The site in question, on a glutaredoxin-like protein from Oenococcus oeni, posed a problem of mixed chemistry. Its helices and loops set nonpolar side chains beside polar and charged ones, and while burying the former is generally favorable, burying the latter strips them of water at a cost.

The target sequence was: MLIKVYTDQSIQSVATKKCLSNHHVDFKEIKAIGNKKVFDYLRKVKAKMLPYVETENDSWSGYRPDRLRKMIENKS

The starting binder, a nanobody of 120 residues, was: QWQLVESGGGLVQAGGSLRLSCTASGFTISNFIMGWYRQTAGNEREWVALIDTGGSPIYADSVKGRFTISRDNAKNTVYLQMNSLKPEDTAVYYCTALDTDGGMVGEVYWGQGTPVTVSS

The two are predicted to dock like this:
């Protein structure tokens, strides 16, 4: 299961990465600051803010402990 | 009215230590992820440390092993113990709080900052 996390320097991005790492969930971090191609993609998919998380069948913006918990439970 | 008030900053020689405090008023920190950022003149704020609601910390690579973040929910206060300070740690340090109970996306609160100067 490939998980992508588009990040900036915000506390919400840091909190999201910490949650995934603490539960040993592999993800690909894509840093958005200073990256025009990433910014254009985020506009195309209408991401509301950073972090933007994409999984196989879902996506969300911001720090979402409810979504993160569900994803962690599915892995166990 | 809510606010975050940092204290404990000042002037210290390289190799020295400081302990920063951040006390919240108008809300309780128990449901908040707490963090510290720092900013030098002409630059954007840089993340330093974060501690989750359960007390588990994470640090920027530049401060690992030297800084320790902790929280005391009973005192409504978060701390940053800064050891082995270097001149490059010179910055204004800001406390920040992320509300984890605010609907879809929680609000982020910031303190006014406390200046730290590390002389060589």
């Amino acid at each position: 299961m490939l998980i992508k996390v588009y990040t900036d320097q915000s506390i919400q991005s840091v909190a999201t990465k910490k949650c995934l790492s603490n539960h040993h969930v592999d993800f690909k971090e894509i840093k958005a600051i200073g990256n025009k191609k990433v910014f254009d993609y985020l506009r195309k998919v209408k991401a509301k803010m950073l972090p933007y998380v994409e999984t196989e069948n879902d996506s969300w913006s911001g720090y979402r402990p409810d979504r993160l918990r569900k994803m962690i439970e599915n892995k166990s | 009215q809510w606010q975050l008030v940092e204290s404990g900053g000042g002037l210290v020689q390289a190799g020295g230590s400081l302990r920063l405090s951040c006390t919240a008023s108008g809300f309780t920190i128990s449901n908040f992820i707490m963090g510290w950022y720092r900013q030098t003149a002409g630059n954007e704020r840089e993340w330093v440390a974060l501690i989750d609601t359960g007390g588990s910390p994470i640090y920027a690579d530049s401060v690992k092993g030297r800084f320790t973040i902790s929280r005391d929910n009973a005192k409504n206060t978060v701390y940053l113990q800064m050891n082995s300070l270097k001149p490059e740690d010179t910055a204004v340090y800001y406390c920040t709080a992320l509300d984890t109970d605010g609907g879809m996306v929680g609000e982020v609160y910031w303190g006014q900052g406390t200046p730290v100067t590390v002389s060589s």

Every structure and binding effect described here was computed rather than measured. Residues are numbered sequentially along each chain, without an antibody numbering scheme. Each variant was built on, and compared with, the best design so far, called the template.

The first substitution, I33F, put an aromatic ring in the binder's CDR1 loop. The starting design could not be placed reliably on the target, so the partners of its Ile33 were unknown. The predicted outcome was a loss of affinity. The variant's placement was uncertain too, leaving no structural explanation.

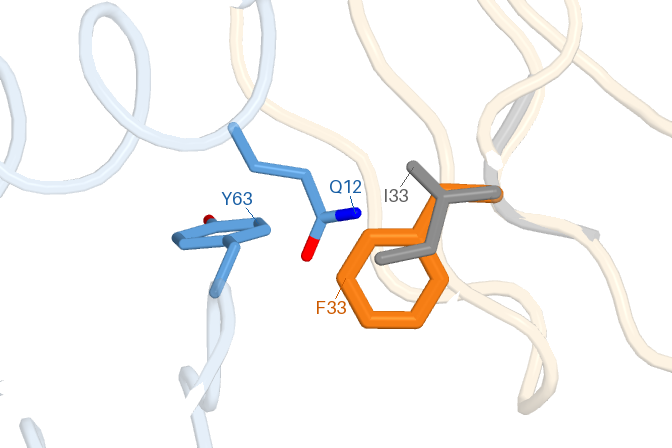
I33F is shown near target Gln12 and Tyr63, with the old side chain gray, the new one orange and target residues blue. Throughout, dashed lines are the polar contacts of just the one model drawn; some don't hold up in repeat predictions, and the text doesn't count them.

L50W enlarged Leu50 in the binder's CDR2, whose contacts were likewise unknown. Relative to the template, it weakened the modelled association. No trustworthy complex emerged to show why.

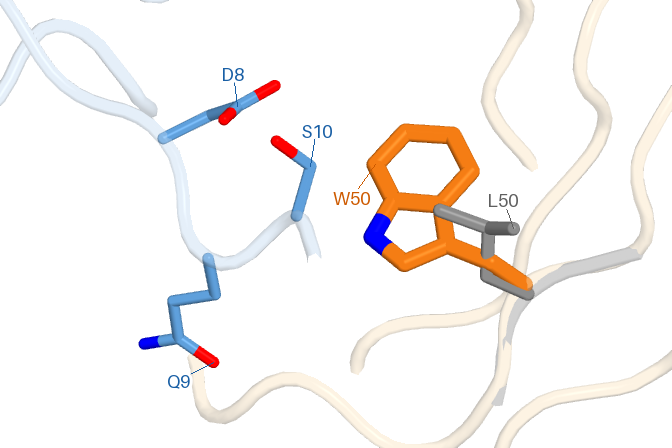
L50W is shown with target Asp8, Gln9 and Ser10.

I33V, G35Y and M104V together changed two CDR1 residues and one in CDR3, none with known partners. Predicted binding moved downward. The geometry remained unresolved, and no single substitution could be blamed.

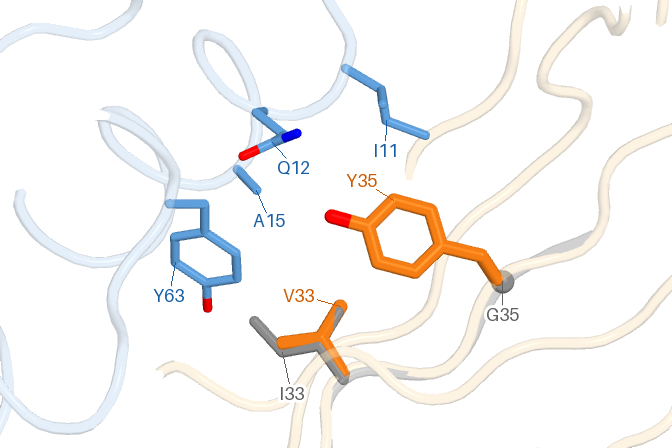
G35Y and I33V appear with target Ile11, Gln12, Ala15 and Tyr63.

P57A replaced a CDR2 proline, again without established contacts. Given this substitution, the binder was expected to bind better, and the variant became the template. The complex could now be modelled with confidence, although binder Ala57 only grazed target Lys18. Proline restricts the backbone, so its removal may have let neighboring residues settle against the target.

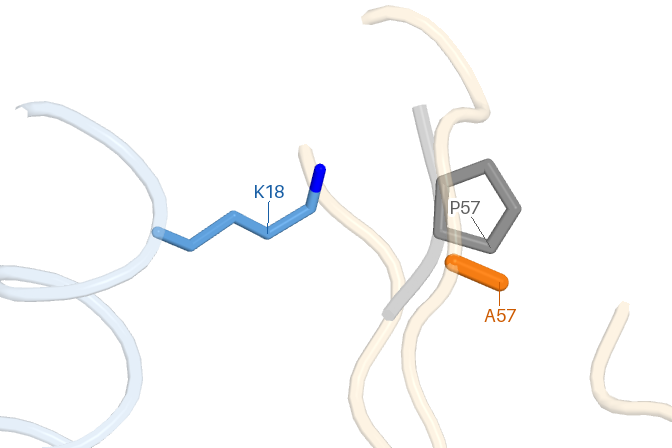
P57A is shown beside target Lys18.

I58L was combined with L98Y. Binder Ile58, in CDR2, had rested against target Val14 and Lys18, and binder Leu98, in CDR3, against target Ile11, Gln12 and Tyr63. The prediction was a large loss of affinity, with no dependable binding geometry. Tyrosine may have been too bulky for the leucine's place, though the altered branching at position 58 could also have mattered.

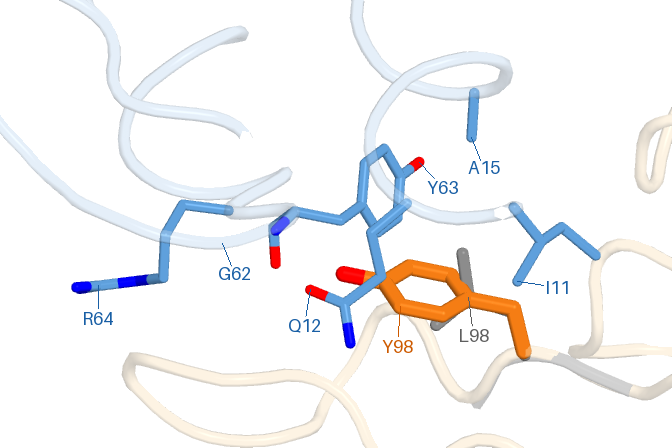
L98Y is shown with target residues including Ile11, Gln12 and Tyr63.

M104G removed the side chain of binder Met104, a residue that lay against target Arg64 and hydrogen-bonded to it through the backbone. Compared with the template, the computed association was essentially unaltered, and the substitution was not kept. The glycine only brushed target Tyr63 and Arg64, while the binder's framework Tyr37 gained a hydrogen bond to the backbone of target Ser10. The gain may have offset the loss.

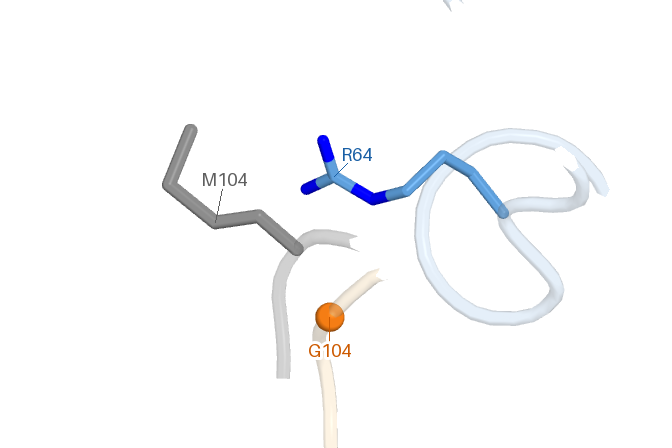
M104G appears beside target Arg64.

L50I and L98D changed two binder leucines. The first had covered target Val14, Ala15 and Lys18, and the second target Ile11, Gln12 and Tyr63. Predicted binding fell steeply, and the binder's position became uncertain. A carboxylate in a partly nonpolar patch was a plausible cause, since it would shed water without an obvious countercharge, but the two substitutions were not separated.

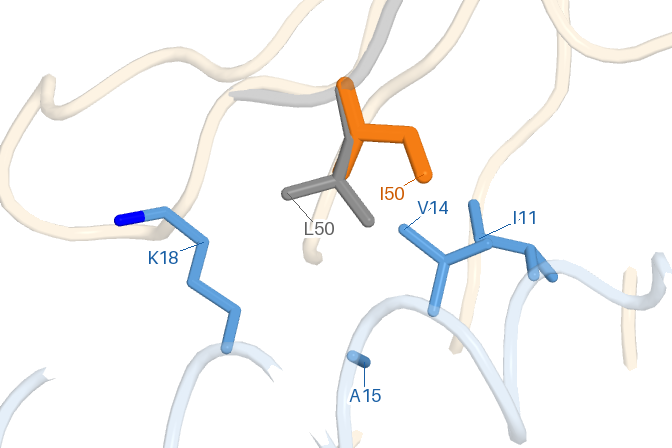
L50I is shown with target Ile11, Val14, Ala15 and Lys18.

V108W replaced a CDR3 valine that sat against target Ile11 and Gln12. With tryptophan there, the binder was expected to bind far worse. No reliable complex was obtained, suggesting that a space suited to valine could not take a double ring.

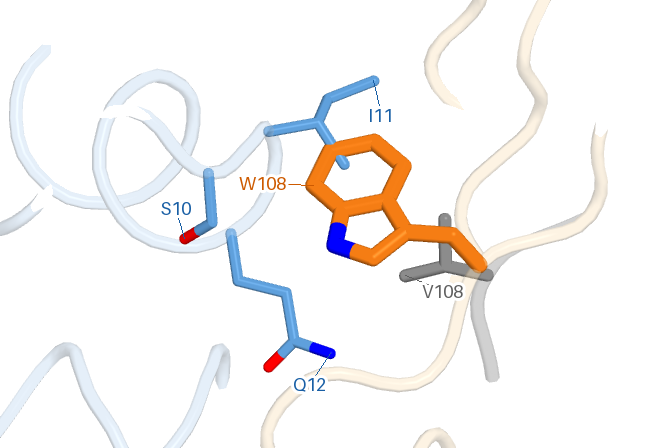
V108W is shown with target Ser10, Ile11 and Gln12.

D101R reversed the charge of binder Asp101, a CDR3 residue with no consistent partner on the target. The predicted outcome was a gain of affinity, and the substitution joined P57A in the template. The arginine made only glancing contact with target Pro65, too little to explain the gain. Removing the aspartate may have mattered as much as adding the arginine.

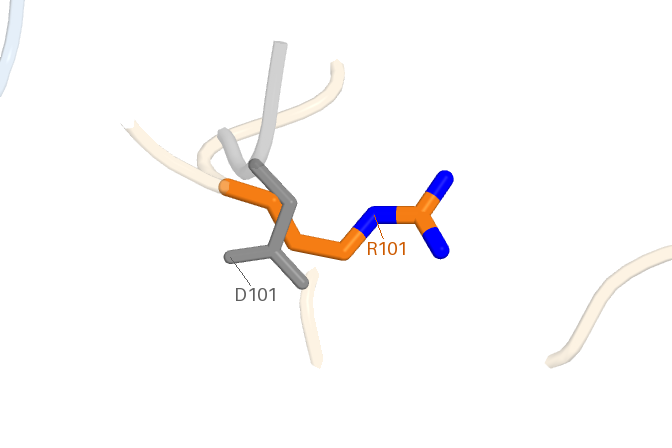
D101R is shown, with no target residue near enough to draw.

D52R made the same reversal in CDR2, where binder Asp52 lay against target Lys18 and formed a salt bridge with it. Relative to the template, this greatly weakened the modelled association. The variant had no well-defined position on the target. Most likely, an attractive pair had become two repelling positive charges, with arginine's length adding to the difficulty.

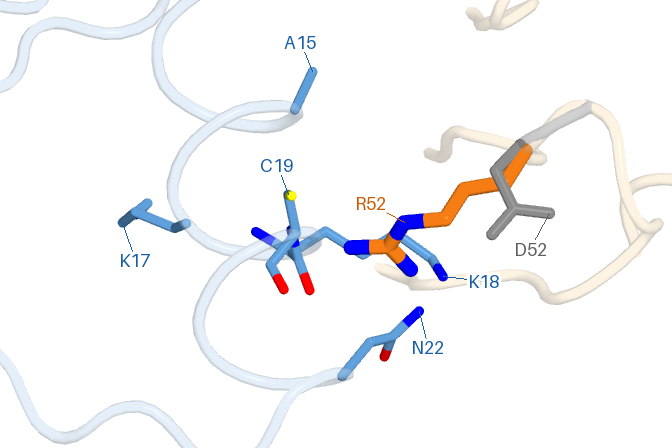
D52R appears with target residues including Lys17, Lys18 and Asn22.

A57V and L98I introduced two side chains that branch next to the backbone. Binder Ala57 had skimmed target Lys18, while binder Leu98 had fitted against target Ile11, Gln12 and Tyr63. Computed binding went sharply downward, and no clear interface remained. Isoleucine matches leucine in size, so shape may have mattered at position 98, but valine could equally have restricted CDR2, as proline perhaps had.

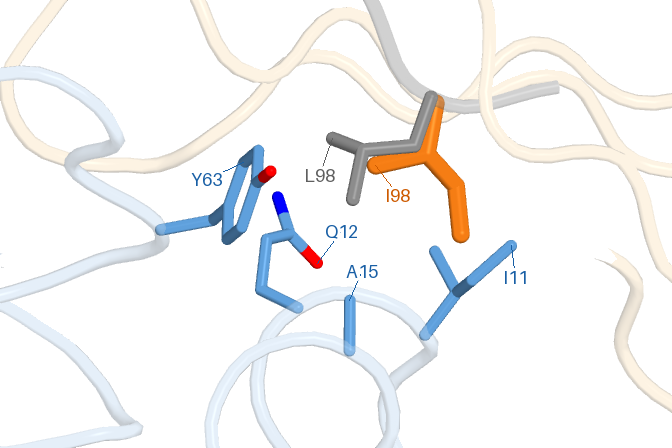
L98I is shown with target Ile11, Gln12, Ala15 and Tyr63.

M104G was then tried on the template carrying Arg101, in which binder Met104 only lightly touched target Tyr63 and Arg64. So altered, the binder was expected to bind about as well as before, and the template was retained. The glycine kept those faint contacts. Binder Gly103 gained a backbone hydrogen bond to target Arg64, while binder Thr100 lost its packing against target Tyr63. The methionine side chain again seemed dispensable.

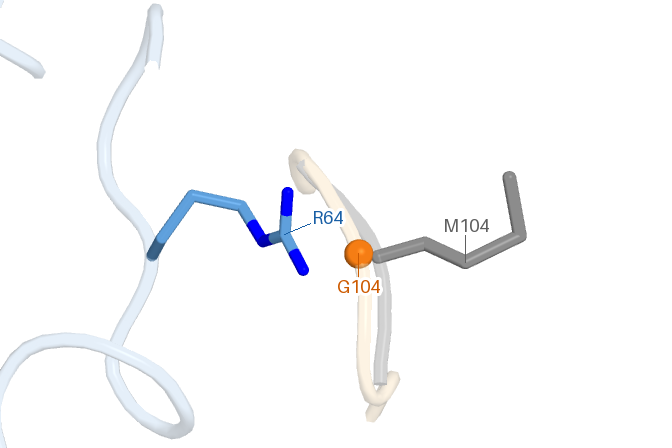
M104G is shown with target Arg64.

R101S, G103P and M104G remodelled one stretch of CDR3. Its contacts had all been marginal: binder Arg101 with target Pro65, binder Gly103 with target Arg64 and Asp66, and binder Met104 with target Tyr63 and Arg64. The prediction was a gain of affinity, and all three entered the template. None of the new residues held a steady contact, but binder Val105 shifted from target Arg64 onto Pro65. A reshaped loop was the likely reason, as proline stiffens a backbone and glycine loosens it, though the credit belonged to the set.

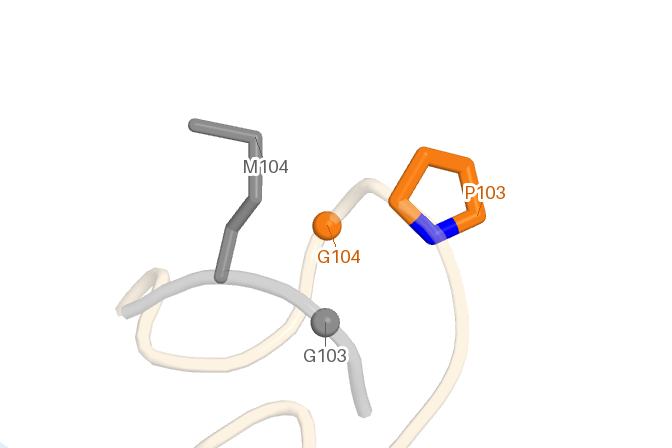
M104G and G103P are shown, with no target residue within drawing distance.

G35L was paired with S56Q. Binder Gly35 had just reached target Ile11, and binder Ser56, in CDR2, had hydrogen-bonded to target Lys18. Against the template, the pair severely weakened the predicted association, and the complex could no longer be modelled reliably. Leucine may have crowded the target's isoleucine, or the longer glutamine may have missed the hydrogen bond.

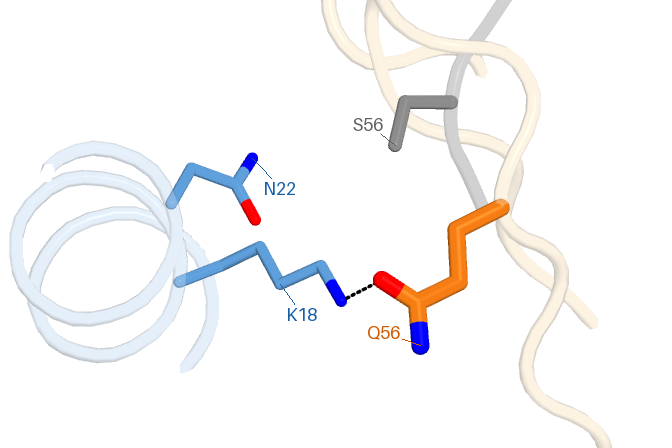
S56Q appears with target Lys18 and Asn22.

L98W changed only the binder leucine that met target Ile11, Gln12 and Tyr63. Predicted binding dropped a long way, leaving no credible placement. Here the effect could be assigned to position 98 alone. A close fit around leucine would explain it, and would agree with the variants that carried tyrosine, aspartate or isoleucine there.

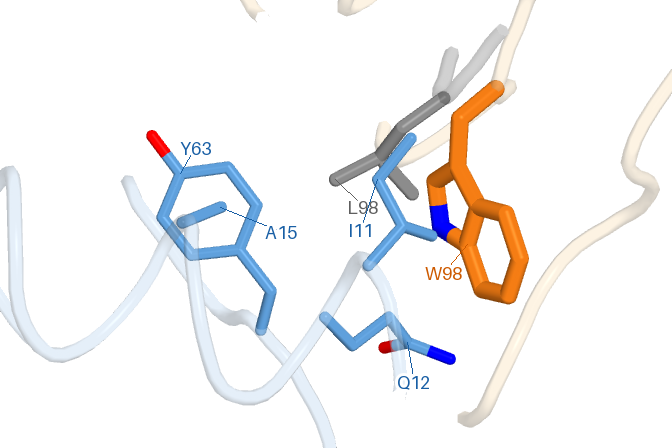
L98W is shown with target Ile11, Gln12, Ala15 and Tyr63.

L50W returned, now in a template where binder Leu50 lay across target Val14, Ala15 and Lys18. With this substitution, the binder was expected to bind much worse. Its position became indeterminate, probably because the face of the helix left little room for an indole ring. Tryptophan had thus been disfavored here in two backgrounds.

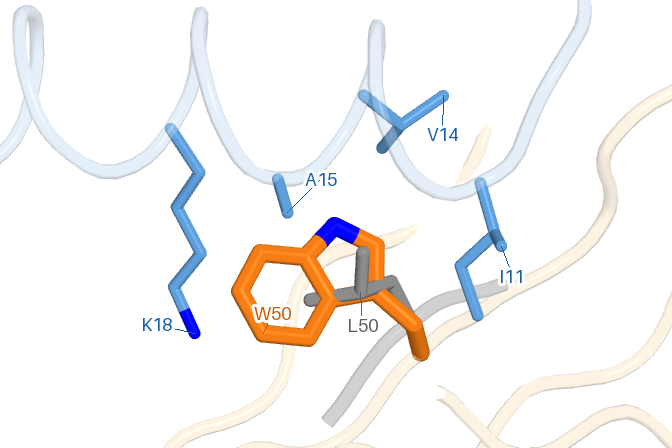
L50W appears with target Ile11, Val14, Ala15 and Lys18.

V105Y enlarged the CDR3 valine that leaned on target Tyr63 and Pro65. The computed outcome was a large loss of affinity. The new tyrosine hydrogen-bonded to target Arg64 and lay against both it and Pro65, but no longer against target Tyr63, and binder Tyr37 lost its packing with target Gln9. The added hydrogen bond apparently could not repay the disturbed fit.

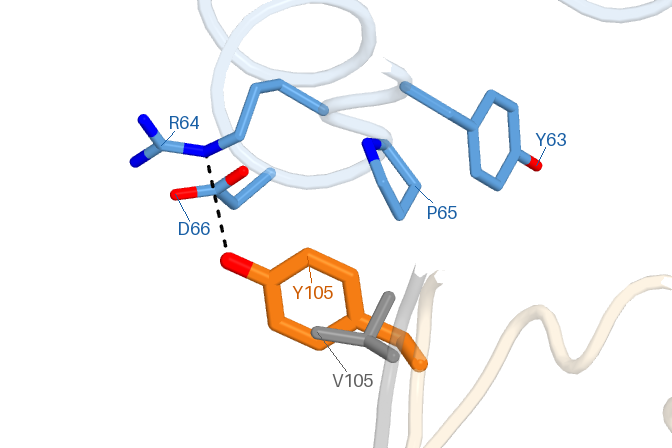
V105Y is shown with target Tyr63, Arg64, Pro65 and Asp66.

V108H put a polar ring where binder Val108 had met target Ile11 and Gln12. Relative to the template, the modelled association was far weaker, and the new contacts could not be established. Histidine and tryptophan are both larger and flatter than valine, so the position seemed to favor a compact aliphatic group.

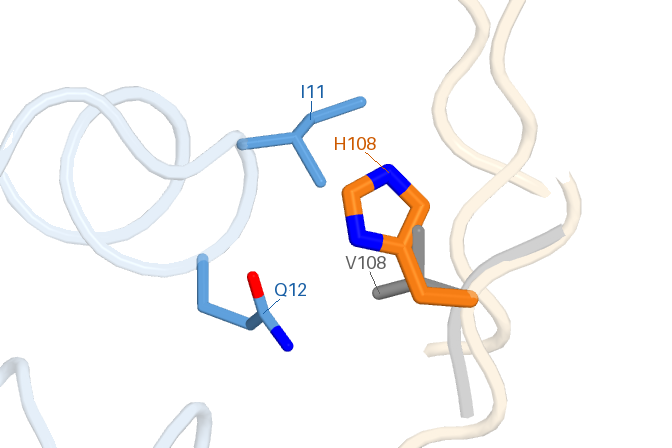
V108H appears with target Ile11 and Gln12.

T100D and E107K redistributed charge in CDR3. Binder Thr100 had rested on target Tyr63, while binder Glu107 had no lasting target contact. Predicted binding moved upward, and both substitutions were kept. The aspartate stayed against target Tyr63 and added a hydrogen bond to it, and binder Ile33 now also met that tyrosine. A carboxylate is a good acceptor for a tyrosine hydroxyl, which may explain the gain. Binder Lys107 found no steady partner, but a longer-range effect of its charge could not be excluded.

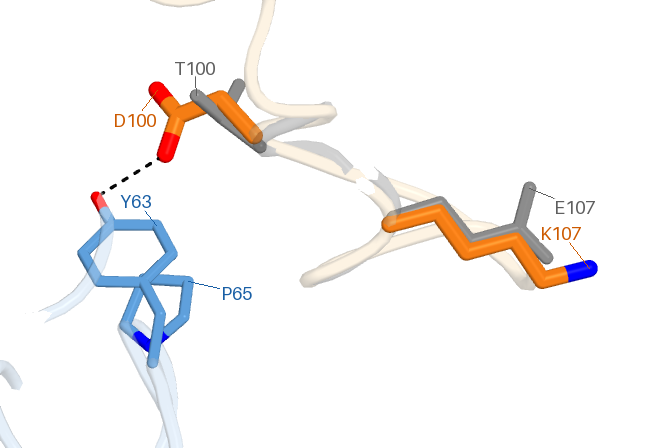
T100D and E107K are shown with target Tyr63 and Pro65.

That variant was the best overall. It differed from the start by P57A, T100D, D101S, G103P, M104G and E107K, and was predicted to bind far better, through a confidently modelled interface.

Its sequence was: QWQLVESGGGLVQAGGSLRLSCTASGFTISNFIMGWYRQTAGNEREWVALIDTGGSAIYADSVKGRFTISRDNAKNTVYLQMNSLKPEDTAVYYCTALDDSGPGVGKVYWGQGTPVTVSS

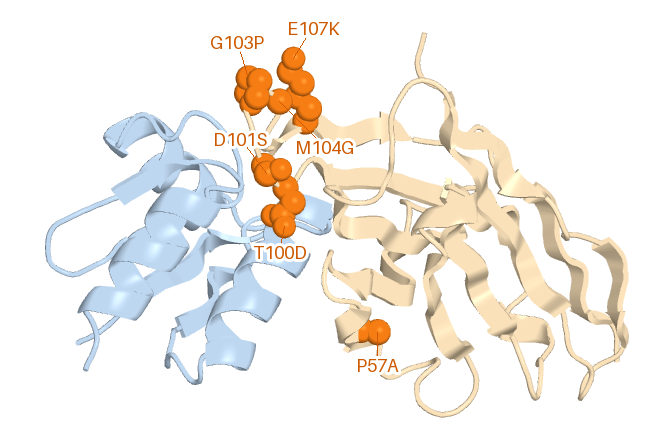
The whole final complex is shown with the target pale blue, the binder pale orange and the side chains that differ from the start as orange spheres.

For this target, the predictions favored a binder with closely fitted aliphatic side chains at the center: Leu50 on target Val14, Ala15 and Lys18, Leu98 on target Ile11, Gln12 and Tyr63, and Val108 on target Ile11 and Gln12. Around them, binder Val105 covered target Pro65, binder Ile33 met target Tyr63, and binder Ile58 lay along target Lys18. Two framework aromatics, neither of them varied, also took part. Binder Trp47 rested on target Val14, and binder Tyr37 hydrogen-bonded to the backbone of target Gln9, Ser10 and Ile11.

The predictions also favored short polar partners for the target's polar groups, with binder Asp52 and Ser56 engaging target Lys18 and binder Asp100 engaging target Tyr63. Where direct contact was slight or absent, they preferred alanine to proline at binder position 57, and the combination of Ser101, Pro103 and Gly104 in CDR3. They weighed against aromatic rings at binder positions 50, 98, 105 and 108, and against arginine at 52, facing the target's lysine. On less direct evidence, they also discouraged larger side chains at binder positions 33, 35 and 56.